Mutational analysis of a nanobody designed against YfcG

Target, the disulfide-bond oxidoreductase YfcG: MIDVYTAHTPNGVKVPIALEELGVPYRMHRINLGANEQKRPEFLRLNPNGRIPAIVDPEGPGGLPLSVFESGAILWYLAEKFPGLMPGDPVERIRALEYTFFQVGGIGPMFGQAGWFARHTERMPLAIDRYQAEARRLTAVLEARLQAVPWLAGHVYSVADVMNFGWLRAPQYAGVNLEEFPAVQGWVERIAARPAVLRGLQALA

Starting binder, a 114-residue nanobody (VHH): QVQLQESGGGLVQAGGSLRLSCAASGSTFDIFDMGWYRQAPGKQREFVAISVAGVTDYAGSVKGRFTISRDNAKNTVYLQMNSLEPEDTAVYYCNVYTVSGSYWGQGTQVTVSA

Predicted starting complex, target first:
């Protein structure tokens, strides 16, 4: 049984959502971020960066226990091990990888920074404007893609959609208005309507 | 920080209706999903309703009788409870999700008499 160490954040929900989509049993370990449980020695042995999510797969490669951190690595690992979230088509598999890295290096950090500066008590207009503009630009990249195909990797729902959904369901945090991005808005709604997504979110309630 | 306050609970006869409210205050612009849970005496807290990106879902036991809605201008989520049954008796909690985690209210008692 896979052990999941996470909290209800845009990054933290990706893992239970992925496991529900794959139909894989898991044990939830909620990490209290307010109590800094992610900074305790026992958690740092799972992830030296001190951040959620992290997993332990007792039956990793060679039948040996494996811990994995970084939501992108976790989701990619699960999608390769269990059928249901990896495109079968080789080109769509590469697109899934592209939009996974797009989330890791773009959507996640830029949405996070945009929201942090917007909420910081010392107002820094240049930083706020810069990060909000980048968040909107990245959303426009997704908009153009989703105007052409139903899912980020192409014709099938994949790990790429789960990776990006967590932040794109909270666009106002980054100053993004999805009324400007109707294909993204429809895509978010389609993902939110999936029973596995609702179960994954409920697992962290 | 987000603080939640439930209201609208009370005593009602079977077949009756109640409307629960949950008002959010504090850093409310971070709130993106809202839901309702309940806990009957001697039981575990259970899911009732959720609103995610405008999509709603319900526990099977309340489908068709309960409706979740929200007023973003007031940062308030509602639970309209119709055709109440004695089995709906519980403390009802609202729950909200933010980028930094989730928050819970203190609960409001709903009692449905036969």
């Amino acid at each position: 049984m896979i052990d999941v160490y996470t909290a209800h954040t845009p990054n933290g929900v990706k893992v239970p959502i992925a496991l529900e989509e794959l139909g894989v049993p898991y044990r939830m370990h909620r990490i209290n971020l307010g109590a800094n449980e992610q900074k305790r020695p026992e958690f740092l042995r799972l992830n030296p960066n001190g951040r959620i999510p992290a997993i332990v797969d007792p039956e990793g490669p060679g039948g040996l226990p494996l811990s994995v951190f970084e939501s992108g690595a976790i989701l990619w690992y699960l999608a390769e091990k269990f059928p249901g979230l990896m495109p079968g088509d080789p080109v769509e598999r590469i697109r899934a990888l592209e939009y996974t890295f797009f989330q890791v290096g773009g959507i996640g950090p830029m949405f996070g920074q945009a929201g942090w500066f917007a909420r910081h008590t010392e107002r820094m207009p240049l930083a706020i404007d810069r990060y909000q503009a980048e968040a909107r630009r990245l959303t426009a990249v997704l908009e153009a893609r989703l105007q052409a195909v139903p899912w980020l990797a192409g014709h099938v729902y994949s790990v790429a959609d789960v990776m990006n959904f967590g932040w794109l369901r909270a666009p106002q945090y980054a100053g993004v208005n999805l009324e400007e991005f109707p294909a993204v808005q429809g895509w978010v709604e389609r993902i939110a309507a999936r029973p596995a997504v609702l179960r994954g979110l409920q697992a962290l309630a | 920080q987000v603080q939640l306050q439930e209201s609208g609970g009370g005593l009602v006869q079977a077949g009756g209706s109640l409307r629960l409210s949950c008002a959010a205050s504090g850093s409310t612009f971070d709130i993106f999903d809202m839901g309702w849970y309940r806990q009957a005496p001697g039981k575990q807290r259970e899911f009732v309703a959720i609103s995610v990106a405008g999509v709603t879902d319900y526990a099977g036991s309340v489908k068709g009788r309960f409706t979740i809605s929200r007023d973003n201008a007031k940062n308030t989520v509602y639970l309209q409870m119709n055709s109440l049954e004695p089995e709906d008796t519980a403390v009802y909690y609202c729950n909200v999700y933010t980028v930094s985690g989730s928050y819970w209210g203190q609960g409001t008692q709903v009692t449905v008499s036969a």

The site is mostly helical, comprising target R119 and residues between F165 and A205, bordered by the H8–P10 loop. In the starting design, binder D30 and D33 in CDR1 form salt bridges with target R119 and R169, respectively. CDR2 lies against target E189, A192, A193, L198 and L201, while CDR3 meets the loop and target W167 and Y173. Numbering is sequential along each chain and follows no antibody scheme. All structures and outcomes here are computed predictions, with no experimental measurement behind them. Each candidate is made from, and compared with, the best design so far, termed the incumbent.

(1) Y97F is predicted to boost binding. In CDR3, the tyrosine rests against target H8; the phenylalanine keeps that contact and also reaches target T9, V13 and R169. Binder F32 and S102 gain contacts with target P10 and H8, respectively. Removing the hydroxyl may let the ring settle without burying a polar group. This candidate becomes the incumbent.

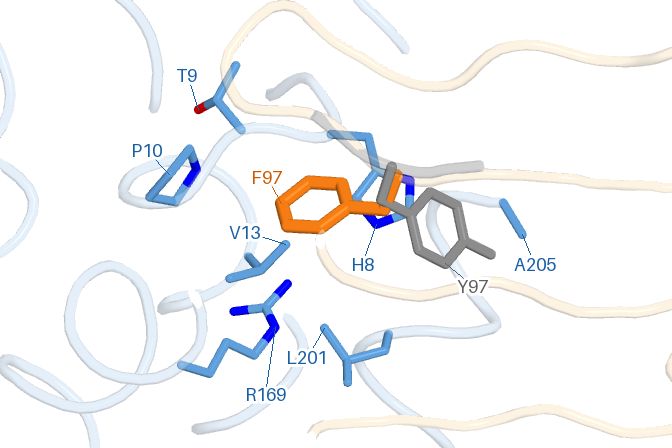
Y97F near target H8, T9, V13 and R169, with the old side chain in gray, the new one in orange and target residues in blue. Here and below, any dashes link polar atoms that lie close in one sampled model; the text counts only contacts that most of the models share.

(2) With F32V and S100F, the modelled interface improves. In CDR1, the smaller V32 retains target R169 and A170 but gives up P10. In CDR3, where serine only grazed the target, F100 lies against target T9, P10 and Y173. The added nonpolar surface may help, although the two effects cannot be separated. Both mutations are carried forward.

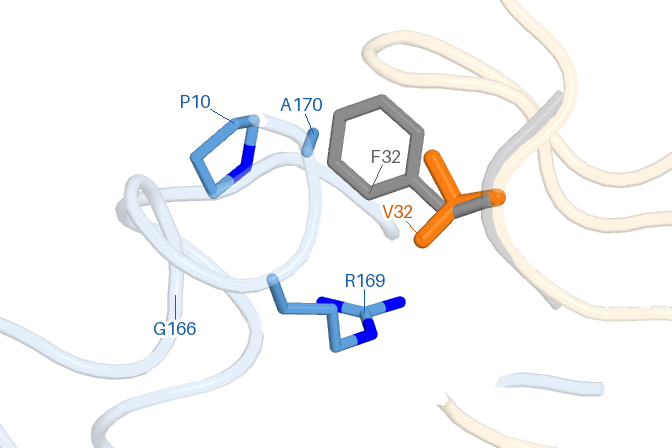
F32V beside target P10, R169 and A170.

(3) V52Y gives a much poorer predicted binder. The CDR2 valine sits among target A192, L198 and L201. Tyrosine keeps A192 but exchanges both leucines for target F165 and R169, suggesting that the ring is too large for this aliphatic patch. V52 is retained.

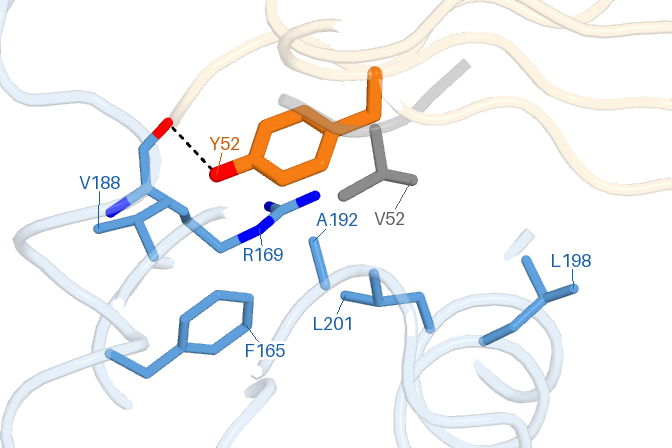
V52Y among target F165, R169, A192, L198 and L201.

(4) On introducing V99F, computed binding goes down sharply. The CDR3 valine contacts target P10 and Y173, whereas the mutant cannot be placed reliably on the target. There are thus no new contacts to explain the result, and the incumbent stands.

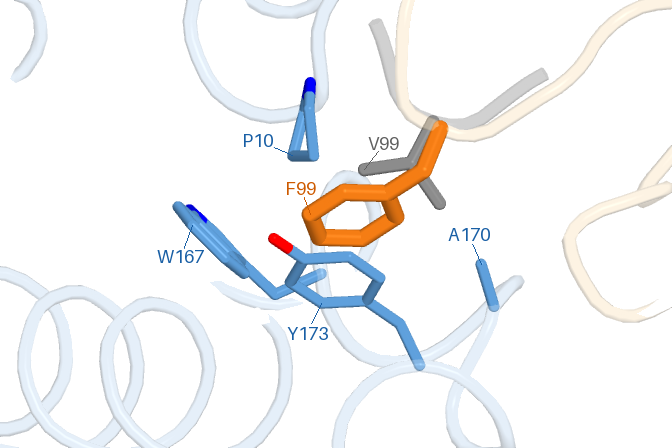
V99F with target P10, W167, A170 and Y173.

(5) The N95S candidate is expected to be a much weaker binder. At the base of CDR3, asparagine only brushes target A205, and serine makes no stable contact. Elsewhere, binder V52, V55 and F97 lose target A192, E189 and L201, respectively, so N95 may act indirectly by supporting the binding loops. The mutation is discarded.

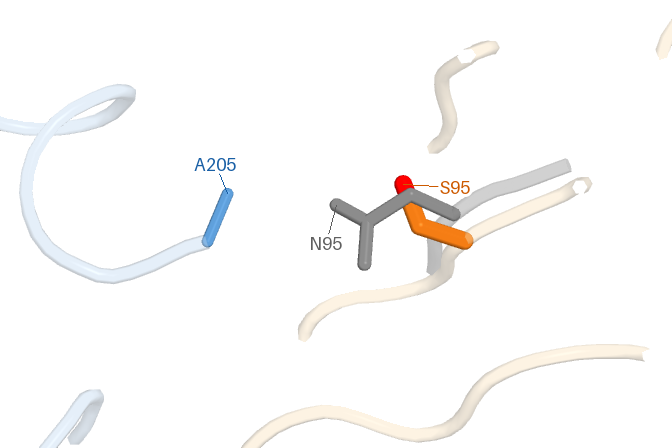
N95S near target A205.

(6) D30L is predicted to diminish binding. The CDR1 salt bridge to target R119 gives way to a leucine contact with target Y173, and binder F100 trades target T9 and P10 for R119. Nonpolar contact apparently does not compensate for the lost charge pair. The incumbent is unchanged.

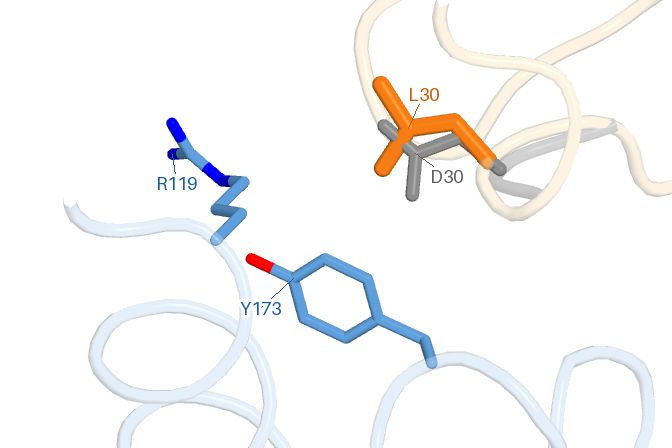
D30L beside target R119 and Y173.

(7) With S102H, the modelled interface deteriorates markedly. The CDR3 serine skims target L204 and A205, and histidine makes fuller contact with A205. However, binder W104 loses that same residue, while V52 and F97 lose target A192 and L201. The larger side chain may crowd this edge of the interface, and it is not kept.

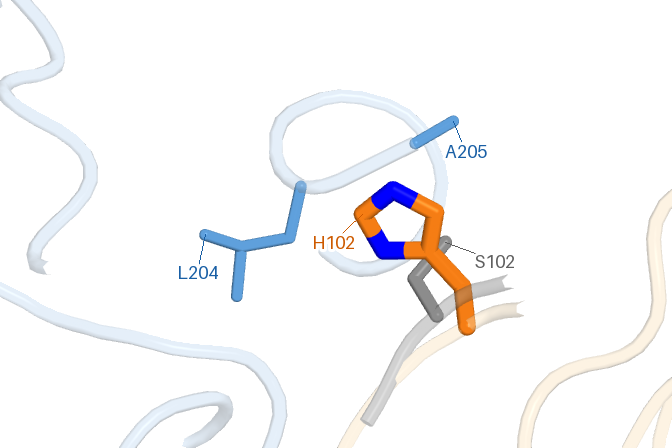
S102H beside target L204 and A205.

(8) After D30E, computed binding goes up. Both acids form the salt bridge with target R119, and binder F100 loses target T9 and P10, so the contacts alone do not explain the gain. The extra methylene of glutamate may allow a more relaxed approach to the arginine. E30 enters the incumbent.

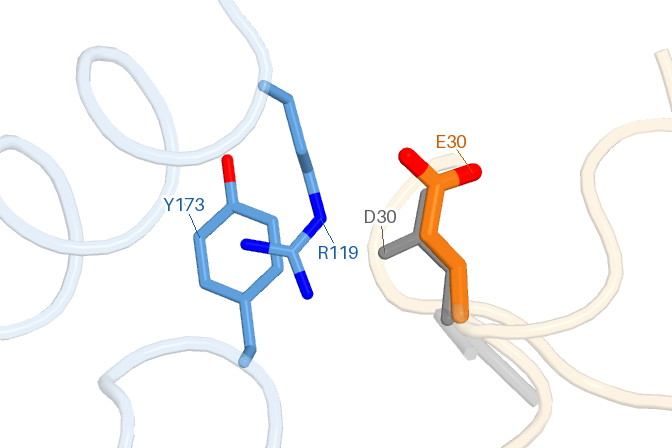
D30E with target R119 and Y173.

(9) E30F is expected to give a far weaker binder. The ring lies against target R119 and Y173, but the salt bridge disappears, the nanobody shifts on the target, and binder S102 loses target A205. Together with D30L, this suggests that position 30 needs a negative charge more than hydrophobic bulk. E30 stays.

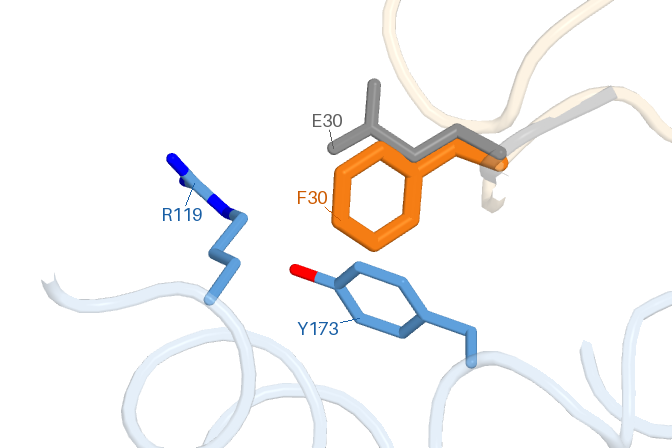
E30F near target R119 and Y173.

(10) Combining T28N, E30D and V99F yields a much poorer predicted binder. In CDR1, N28 hydrogen-bonds to the backbone of target R119, where threonine had no lasting contact, and D30 preserves the salt bridge. Position 99 keeps target Y173 but exchanges P10 for A170. Binder F97 gains target L204, and S102 loses target A205. Reversing D30E may contribute, but no single mutation can be blamed. None is carried forward from this candidate.

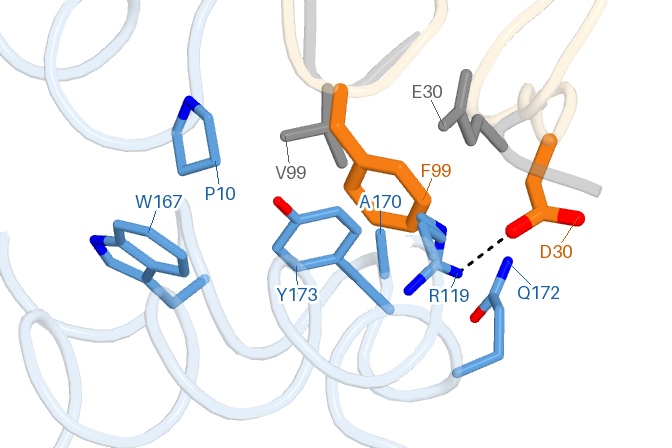
V99F and E30D with target P10, R119, A170 and Y173.

(11) V55T with V99G is predicted to diminish binding greatly. In CDR2, valine contacts target E189, A192 and A193, of which the more polar threonine keeps only A193. G99 merely grazes the target loop, giving up the valine's packing against P10 and Y173. Binder F29 gains target Y173, but the E30 salt bridge is lost, as are the contacts of V52 and F97 with target A192 and L201. Reduced nonpolar surface in two loops probably loosens the whole fit. The incumbent remains.

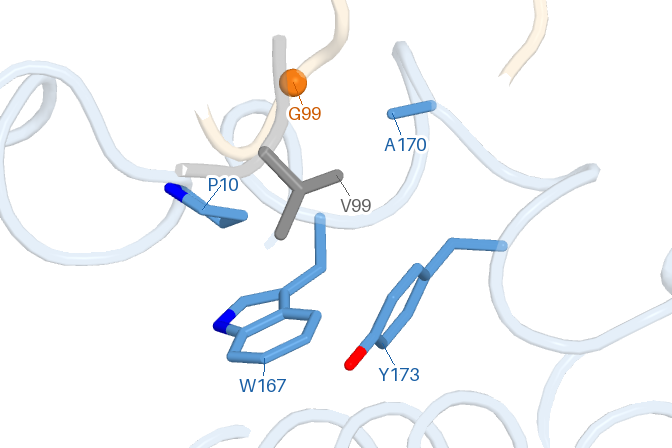
V99G among target P10, W167, A170 and Y173.

(12) With D33N and G101K, computed binding goes down steeply. In the incumbent, D33 pairs with target R169, and G101 in CDR3 forms a backbone-to-backbone hydrogen bond with target H8. The candidate has no dependable bound model. Neutralizing the acid or replacing the flexible glycine could each be costly, but neither is tested alone. Both mutations are dropped.

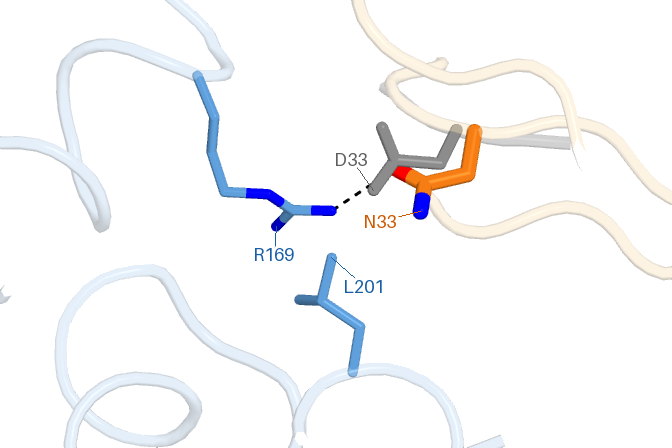
D33N near target R169 and L201.

(13) The candidate carrying F29L, V99T and F100L is expected to be a much weaker binder. Beforehand, F29 in CDR1 has no stable contact, V99 meets target P10 and Y173, and F100 also meets Y173. The mutant's placement is too uncertain to assign contacts. Poorer hydrophobic cover of target Y173 is one possible cause. The incumbent is retained.

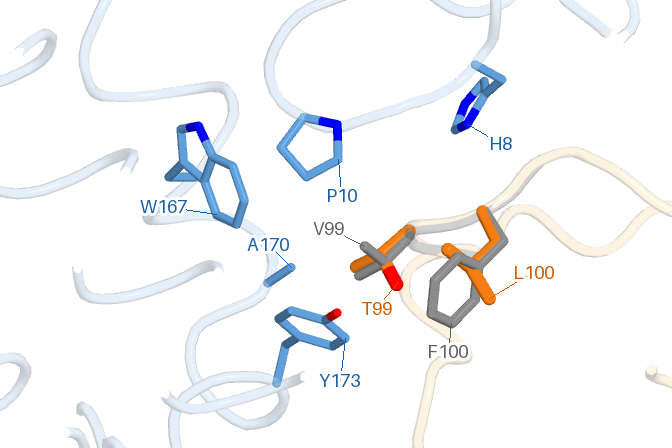
V99T and F100L with target H8, P10, W167 and Y173.

(14) Under F29I and A53G, the modelled interface deteriorates substantially. Neither residue at position 29 engages the target consistently. In CDR2, A53 lightly touches target V188, E189 and A192, whereas glycine has no stable contact. Binder V52, V55 and F97 also lose target A192, E189 and L201. A more flexible CDR2 could account for this, although an effect of F29I is not excluded. Neither is kept.

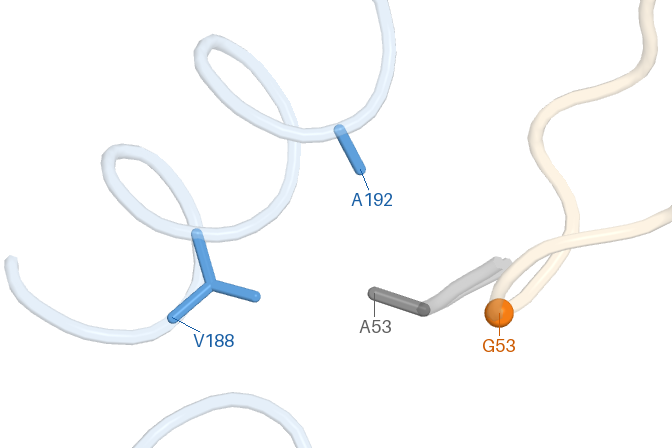
A53G beside target V188 and A192.

(15) D57T leaves computed binding essentially unchanged. Aspartate and threonine both rest against target L198, suggesting that this CDR2 position does not depend on charge. The incumbent keeps D57.

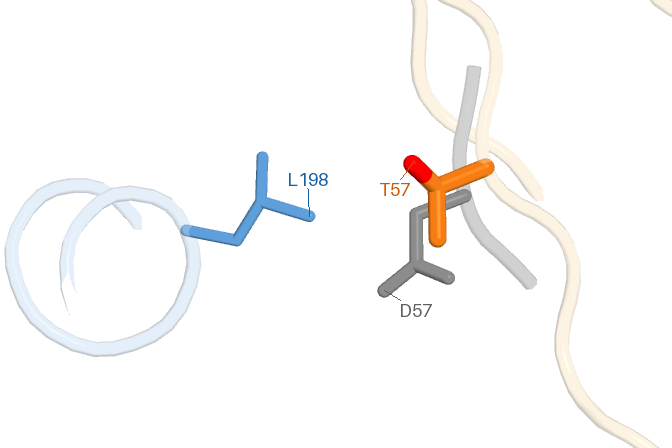
D57T beside target L198.

(16) M34T, D57T and V99F together give a better predicted binder. Position 34 in CDR1 has no stable target contact before or after, and T57 maintains the contact with target L198. F99 keeps target P10 and Y173 and adds W167 and A170. Binder F100 regains target T9 and P10, while V32 loses target R169. The ring appears to fill a largely nonpolar, aromatic recess, but only in a suitable context: candidates 4 and 10 also carry F99, with D30, M34 and D57 in place of E30, T34 and T57. Which difference matters is unresolved. All three mutations are adopted.

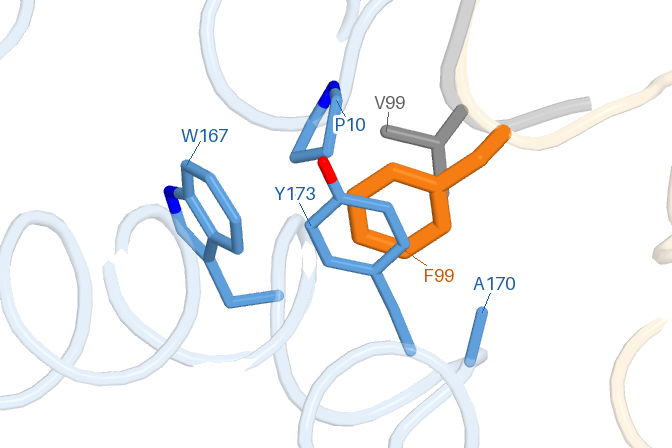
V99F among target P10, W167, A170 and Y173.

Candidate 16 is the best design overall, carrying D30E, F32V, M34T, D57T, Y97F, V99F and S100F. Its interface is modelled with confidence, and it is expected to be a much stronger binder than the starting nanobody.

Final sequence: QVQLQESGGGLVQAGGSLRLSCAASGSTFEIVDTGWYRQAPGKQREFVAISVAGVTTYAGSVKGRFTISRDNAKNTVYLQMNSLEPEDTAVYYCNVFTFFGSYWGQGTQVTVSA

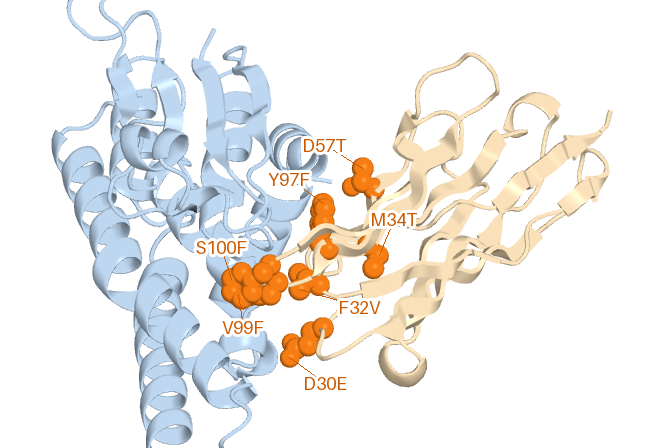
The whole final complex, with the target in pale blue, the binder in pale orange and side chains that differ from the start as orange spheres.

Against YfcG, the predictions favor two acidic anchors and two nonpolar patches. Binder position 30 pairs with target R119, with glutamate preferred to aspartate, and D33 pairs with target R169. In CDR3, phenylalanines at 97, 99 and 100 cover the target's H8–P10 loop, W167, A170, Y173 and L201, while G101 supplies a backbone hydrogen bond. F99 is favored only in the candidate that also has E30, T34 and T57. In CDR2, compact valines at 52 and 55 suit the helical surface around target A192, and position 57 accepts aspartate or threonine.

The predictions disfavor hydrophobic replacements at binder position 30, bulky rings at 52 and 102, and serine in place of N95, despite that residue's slight direct contact. On the less certain evidence of combined mutations, they also argue for keeping D33, A53, V55 and G101, and against glycine or threonine at 99.